User: What surface does this nanobody cover on its target, a bacterial DUF2442 domain-containing protein?

Target: MYYDLEEVKYKHGYILEVAFVDGTKGEVNLEEYSKKGGVFSSFTNIEFFKKVFVHPELKVLTWPNEIDIAPETIYSMVTNRLVNKVI

Starting nanobody: EVQLLESGGGEVQPGGSLRLSCAASGFTFSDHFMSWYRQAPGKQREWVSVILDDGYTLYAESVKGRFTISRDNAKNTLYLQMSSLRAEDTAVYYCTSNPPGVTSVTDGGKYWGQGTLVTVKP

Folding the sequences together gives this model.
Amino acid sequence: MYYDLEEVKYKHGYILEVAFVDGTKGEVNLEEYSKKGGVFSSFTNIEFFKKVFVHPELKVLTWPNEIDIAPETIYSMVTNRLVNKVI
Amino acid sequence: EVQLLESGGGEVQPGGSLRLSCAASGFTFSDHFMSWYRQAPGKQREWVSVILDDGYTLYAESVKGRFTISRDNAKNTLYLQMSSLRAEDTAVYYCTSNPPGVTSVTDGGKYWGQGTLVTVKP
């Protein structure tokens, strides 16, 4: 799928740099997830948030305890920023 | 200099067991995410398992219930206990390492060992 993730790099705060299999790259700020509660309540601990990785089979952003975020959502965040960066 | 040295490969009968080891040096082992990958002849490398710095583990679906990844941070050593081995498990097995906060599925890991051959005889 074009929104399959290939790479993630933690930057600072709640900002991740991501790369997709279609060559799209960009940063996403996931601070809103630290405020959602529920399954994302662990994100209030920044050391837990930093343990993010790309699931090698599912190609999605994944944290311990099987927390993940839909890759379509991450792709939309990145591509909306790229579209808005015209001049 | 970072080094990852795999050992424990060999020939085994179907249904048998092997334990692979990976001795690590040149980095702070306890901070890294450690993985096993394998490559069968003529095939692409395939992820087998990962263990995070805090001990959380994940497995490829093809090995769940048969393989156990573990680490000994005091000995800077990663392990893969393999059981119920099948012919399709025949491959060169690679130990890999990533610093925290950096993951790539294409690369599989920042650092790679030389590999150890596991052959499951028919």
């Amino acid at each position: 799928m074009y929104y399959d993730l290939e790479e993630v790099k933690y930057k600072h705060g709640y900002i991740l740099e991501v790369a997709f299999v279609d060559g799209t790259k960009g940063e996403v700020n996931l601070e809103e997830y630290s405020k959602k509660g529920g399954v994302f309540s662990s994100f209030t601990n920044i050391e837990f948030f930093k343990k993010v990785f790309v699931h090698p089979e599912l190609k999605v952003l994944t944290w311990p305890n099987e927390i993940d975020i839909a890759p379509e959502t991450i792709y939309s965040m990145v591509t909306n920023r790229l579209v808005n960066k015209v001049i | 200099e970072v080094q990852l040295l795999e050992s424990g490969g060999g020939e085994v009968q179907p249904g048998g067991s092997l334990r692979l080891s990976c001795a690590a040096s040149g980095f702070t082992f306890s901070d890294h995410f450690m993985s096993w990958y394998r490559q069968a002849p003529g095939k692409q490398r395939e992820w087998v398992s990962v263990i995070l710095d805090d001990g959380y583990t994940l497995y490829a679906e093809s090995v769940k219930g048969r393989f156990t990844i573990s680490r000994d941070n005091a000995k800077n050593t990663l392990y893969l206990q393999m059981s119920s081995l099948r012919a399709e498990d025949t491959a060169v097995y690679y130990c890999t390492s990533n610093p925290p906060g950096v993951t790539s599925v294409t690369d599989g890991g920042k650092y790679w060992g030389q590999g150890t051959l596991v052959t499951v005889k028919p």

Expert: It covers several strands and the loops and helix beside them. The binder's CDR3 runs along target E6 to Y10, pairing backbone to backbone. CDR2 lies over target F53 and P64 and forms salt bridges with target K51, while the framework meets target P56 and E57. Numbering is sequential along each chain, not an antibody scheme. All structures and binding changes here are computed predictions rather than measurements.

User: What does D54L+Y56P do as a first step?

Expert: It is predicted to weaken binding. Binder D54 forms a salt bridge with target K51, and binder Y56 rests on target P64 and N65. Neither replacement can be placed reliably, so blaming the lost charge and ring is an inference. The start remains the current lead.

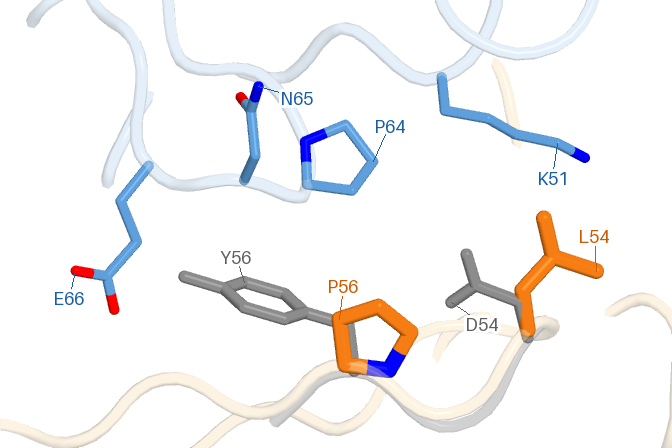
D54L+Y56P near target K51, P64 and N65, with old side chains gray, new ones orange and target residues blue. The close-ups each come from a single predicted structure, whose polar contacts are dashed; a bond that most other predictions lack is treated as absent in the text.

User: And L58Y+V105T?

Expert: Predicted affinity rises, making this the current lead. Binder L58 touches target F53 and H55; tyrosine keeps F53, reaches target T62 and hydrogen-bonds to the backbone of target W63. Binder V105 sits against target E6, V54 and K59, whereas threonine only grazes E6. The contacts point to tyrosine, though the swaps are not separated.

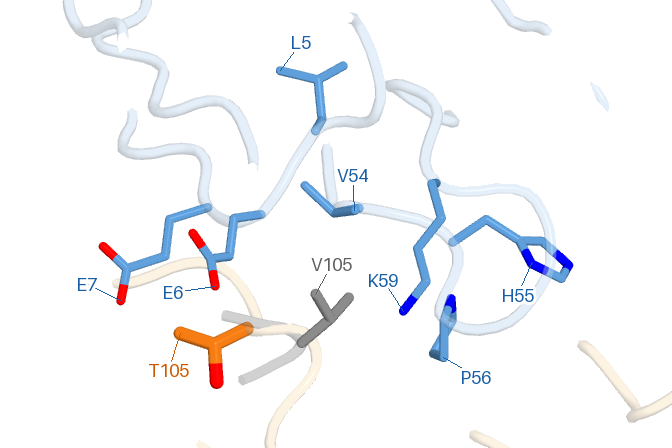
V105T beside target E6, V54 and K59.

User: How about F33E+Y58R?

Expert: The predicted effect is strongly negative. Binder F33 and Y58 both lie against target F53, and their replacements have no dependable modelled position. Charged groups probably suit that aromatic surface poorly.

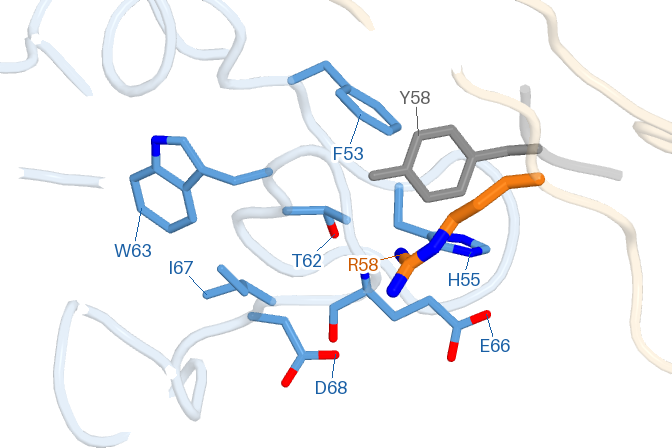
Y58R near target F53, T62 and W63.

User: What comes of L52D+S104W?

Expert: This design is less likely to bind, by the model. Tryptophan reaches target F53, V54 and P56, which serine does not. But aspartate gives up leucine's packing on target F53 and P64, and binder Y58 loses its hydrogen bond, losses that may outweigh the gain.

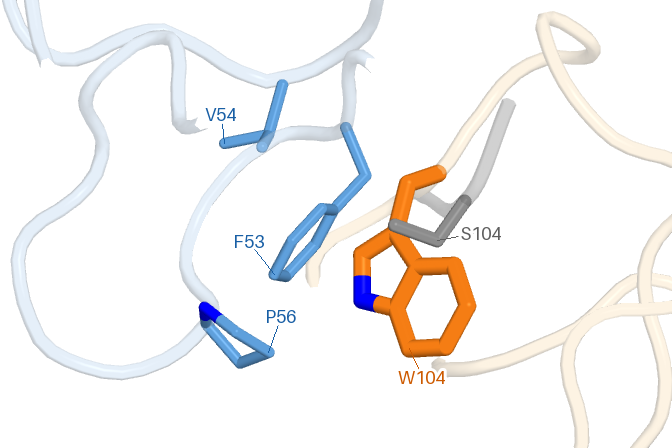
S104W with target F53, V54 and P56.

User: And Y58D+G101Y?

Expert: Predicted affinity falls. The new tyrosine touches target K50 and bonds backbone to backbone with target Y10, which glycine only skims in the current lead. Aspartate bonds to target H55 but abandons target F53, T62 and W63, plausibly the greater cost.

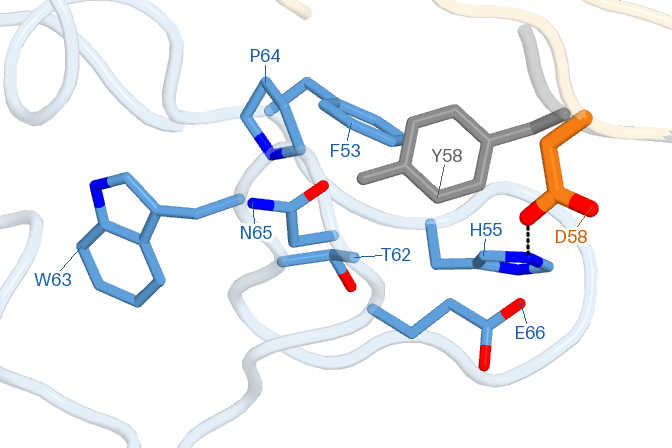
Y58D among target F53, H55 and T62.

User: What does D53E+T103I do?

Expert: It is expected to reduce affinity greatly. Binder D53 pairs with target K51, and binder T103 hydrogen-bonds to the backbone of target V8. Where the replacements sit is uncertain, so contacts cannot explain the drop, although isoleucine lacks threonine's hydroxyl.

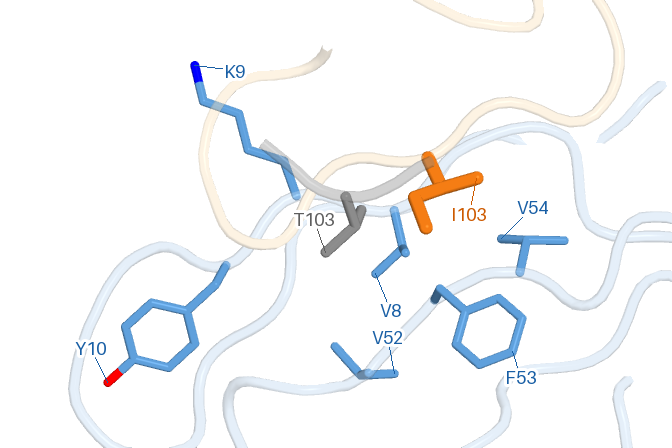
T103I near target V8, F53 and V54.

User: How does V102Y+T103S fare?

Expert: It is predicted to strengthen binding greatly and becomes the current lead. Binder V102 has no stable contact, while tyrosine lies along target E7 and K9 and hydrogen-bonds to E7. Serine, like threonine, engages target V8 and F53, and it adds a bond to the backbone of target V54. Shedding a methyl group may let the hydroxyl settle closer, but either swap could contribute.

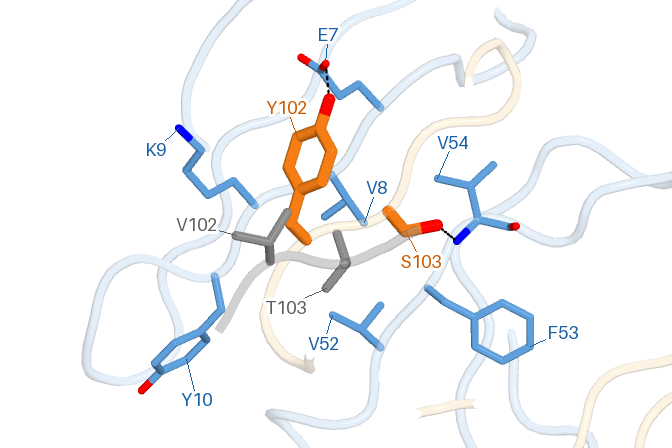
V102Y+T103S with target E7, V8, K9 and V54.

User: What about Y102S+S103H?

Expert: Predicted affinity falls sharply. Serine at binder 102 loses tyrosine's hold on target E7 and K9. Histidine preserves the bonds to target V8 and V54, so the missing ring is the clearer suspect, though binder T105 also loses packing.

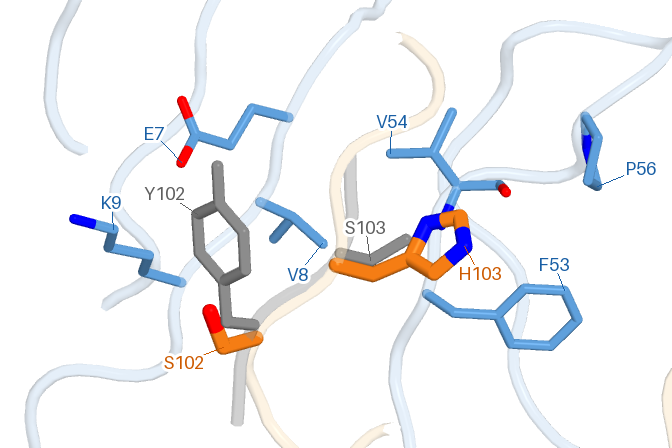
Y102S+S103H near target E7, K9 and V54.

User: And F33Y+D54N?

Expert: The predicted effect is negative. Tyrosine keeps phenylalanine's packing on target K51 and F53 and adds a bond to K51's backbone. Asparagine, like aspartate, only brushes target K51 and P64. These contacts do not explain the decline, though removing a negative charge near lysine might.

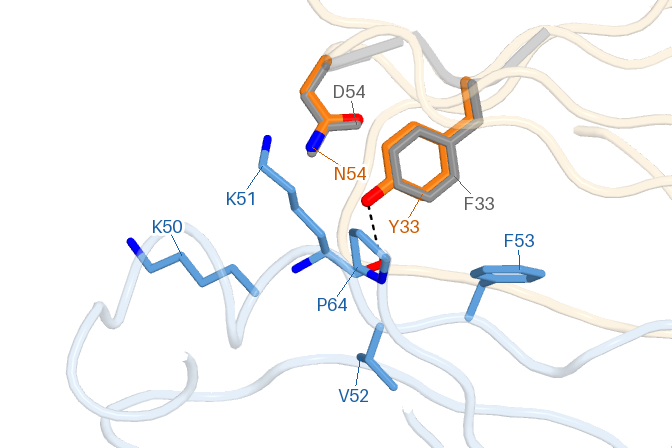
F33Y+D54N beside target K51, F53 and P64.

User: What happens with Y58F+N98Q?

Expert: Predicted affinity is essentially unchanged, and the current lead stays. Phenylalanine retains the packing on target F53, T62 and E66 without tyrosine's bonds to the target backbone at W63 and E66. Neither residue at binder 98 makes lasting contact. This suggests that the ring matters more than its hydroxyl.

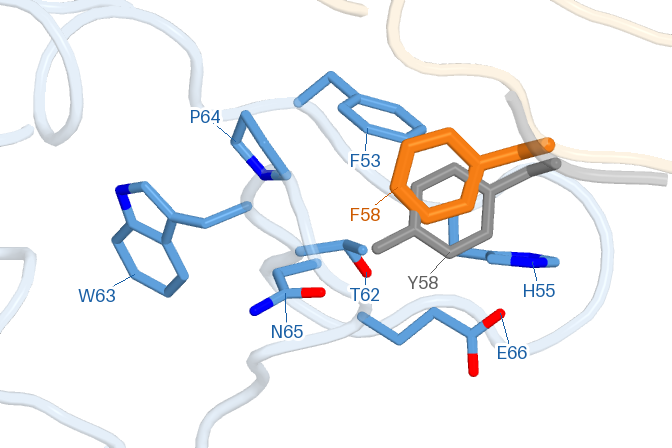
Y58F with target F53, T62 and E66.

User: How about L52W+G101F?

Expert: This design is much less likely to bind, by the model. Both residues keep their predecessors' contacts, with tryptophan adding target K51 and phenylalanine target K50. However, binder Y58 and E61 lose their hydrogen bonds to the target, so the extra bulk may shift the interface.

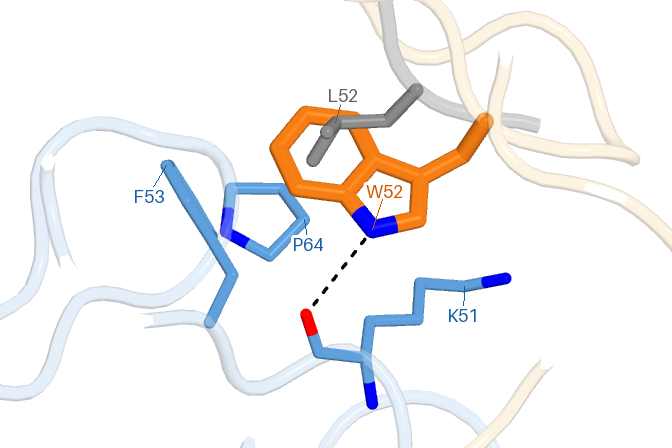
L52W near target K51, F53 and P64.

User: And Y56F+S104I?

Expert: This step is predicted to weaken binding substantially. Phenylalanine rests on target P64 and N65, as tyrosine does. Serine skims target E6 and E7, but isoleucine meets target F53 and P56 instead. Binder G101 and Y102 lose hydrogen bonds, suggesting that CDR3 is pulled out of alignment.

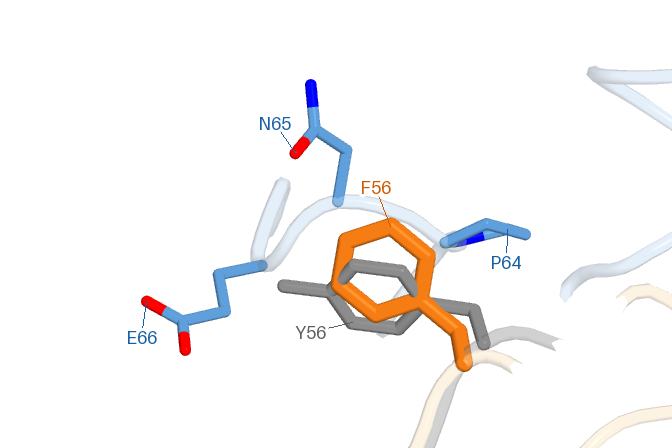
Y56F beside target P64, N65 and E66.

User: What does F33G+V50M do?

Expert: Predicted affinity falls steeply. Glycine removes the ring that covers target K51 and F53. Methionine keeps valine's contact with target F53 and adds target P56, yet binder Y58 slips off target T62 and E66. A gap in one place and crowding in another could both contribute.

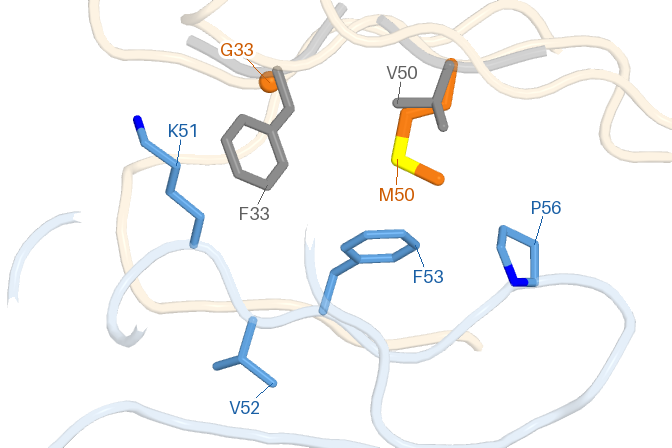
F33G+V50M with target K51, F53 and P56.

User: What about Y58L+T105E?

Expert: The pair is expected to reduce affinity markedly. Leucine touches target F53 and H55 but lacks tyrosine's reach to target T62, W63 and E66. Glutamate gains a salt bridge with target K59 while losing threonine's packing on target E6 and V54. Binder F33 and V50 also leave target F53, and the new charge pair apparently cannot compensate.

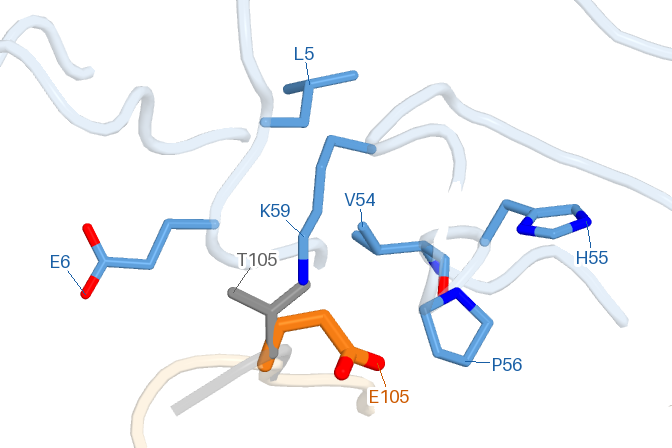
T105E near target E6, P56 and K59.

User: What comes of F33V+Y56K?

Expert: By the model, this design is far less likely to bind. Valine at binder 33 loses phenylalanine's contacts with target K51 and F53. Lysine only grazes target N65, where tyrosine rests on both P64 and N65. Binder W47, V50 and Y58 also lose contacts, suggesting that one or both rings help seat their neighbours.

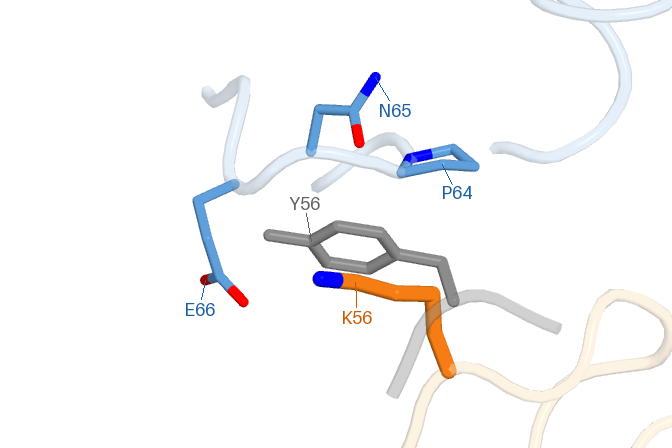
Y56K beside target P64, N65 and E66.

User: And Y58Q+S103V?

Expert: Here the predicted effect is strongly negative. Glutamine trades tyrosine's broad packing for a hydrogen bond to target H55. Valine keeps the backbone pairing with target V8 but has no hydroxyl to replace serine's bond to target V54. Both losses plausibly matter.

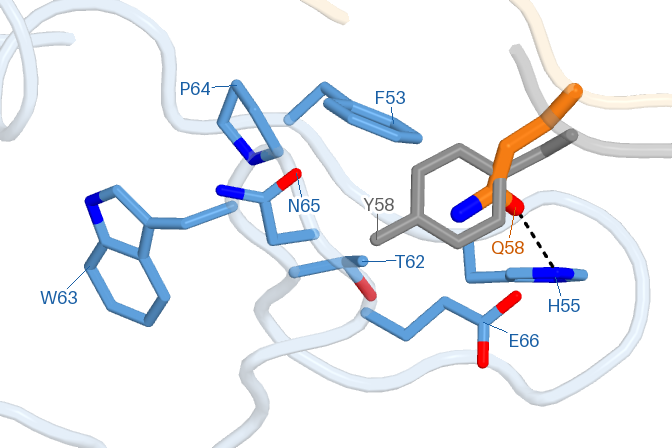
Y58Q among target F53, H55, T62 and E66.

User: How does P100E+T105V fare?

Expert: It is expected to enhance affinity and becomes the current lead. Binder P100 makes no lasting contact, while glutamate lies against target K50 and K51 and forms a salt bridge with K51, despite the like charge of target E47 nearby. Valine, the starting residue at binder 105, keeps threonine's packing on target E6, V54 and K59, and binder S104 and T106 gain hydrogen bonds to E6. Either swap could account for the gain.

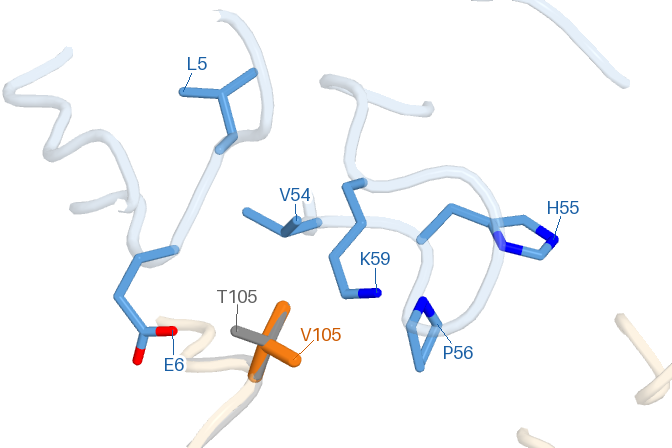
T105V beside target E6, V54 and K59.

User: Which design is best overall?

Expert: The one carrying L58Y+P100E+V102Y+T103S, which is predicted to bind far more strongly than the start.

Final nanobody: EVQLLESGGGEVQPGGSLRLSCAASGFTFSDHFMSWYRQAPGKQREWVSVILDDGYTYYAESVKGRFTISRDNAKNTLYLQMSSLRAEDTAVYYCTSNPEGYSSVTDGGKYWGQGTLVTVKP

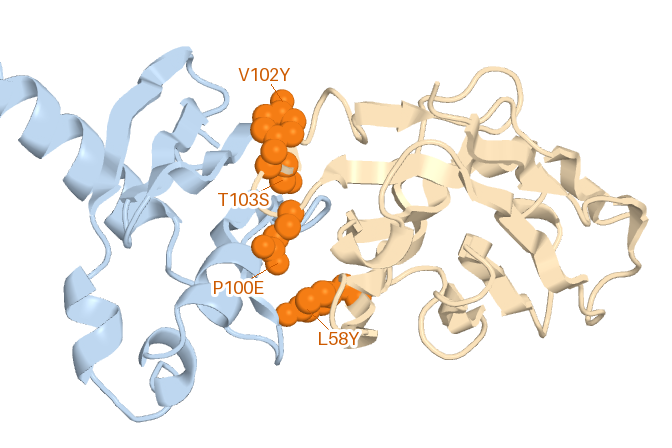
The final complex, with the target pale blue, the binder pale orange and the side chains that differ from the start as orange spheres.

User: What does this target want from a binder?

Expert: The predictions favor a snug, largely nonpolar cover over target F53 and P64: aromatic rings at binder 33, 56 and 58, with moderately sized aliphatic side chains at 50 and 52. Near target K51, they favor acidic residues at binder 53, 54 and 100. They also favor CDR3 paired along target E6 to Y10, with glycine at binder 101, tyrosine at 102, small hydroxyl-bearing serines at 103 and 104, and valine at 105.

Because the swaps come in pairs, each preference is an inference. Still, the predictions argue against removing those rings, placing charges against target F53, or adding bulk at binder 50, 52, 101, 103 or 104, where new contacts often come at the expense of existing ones.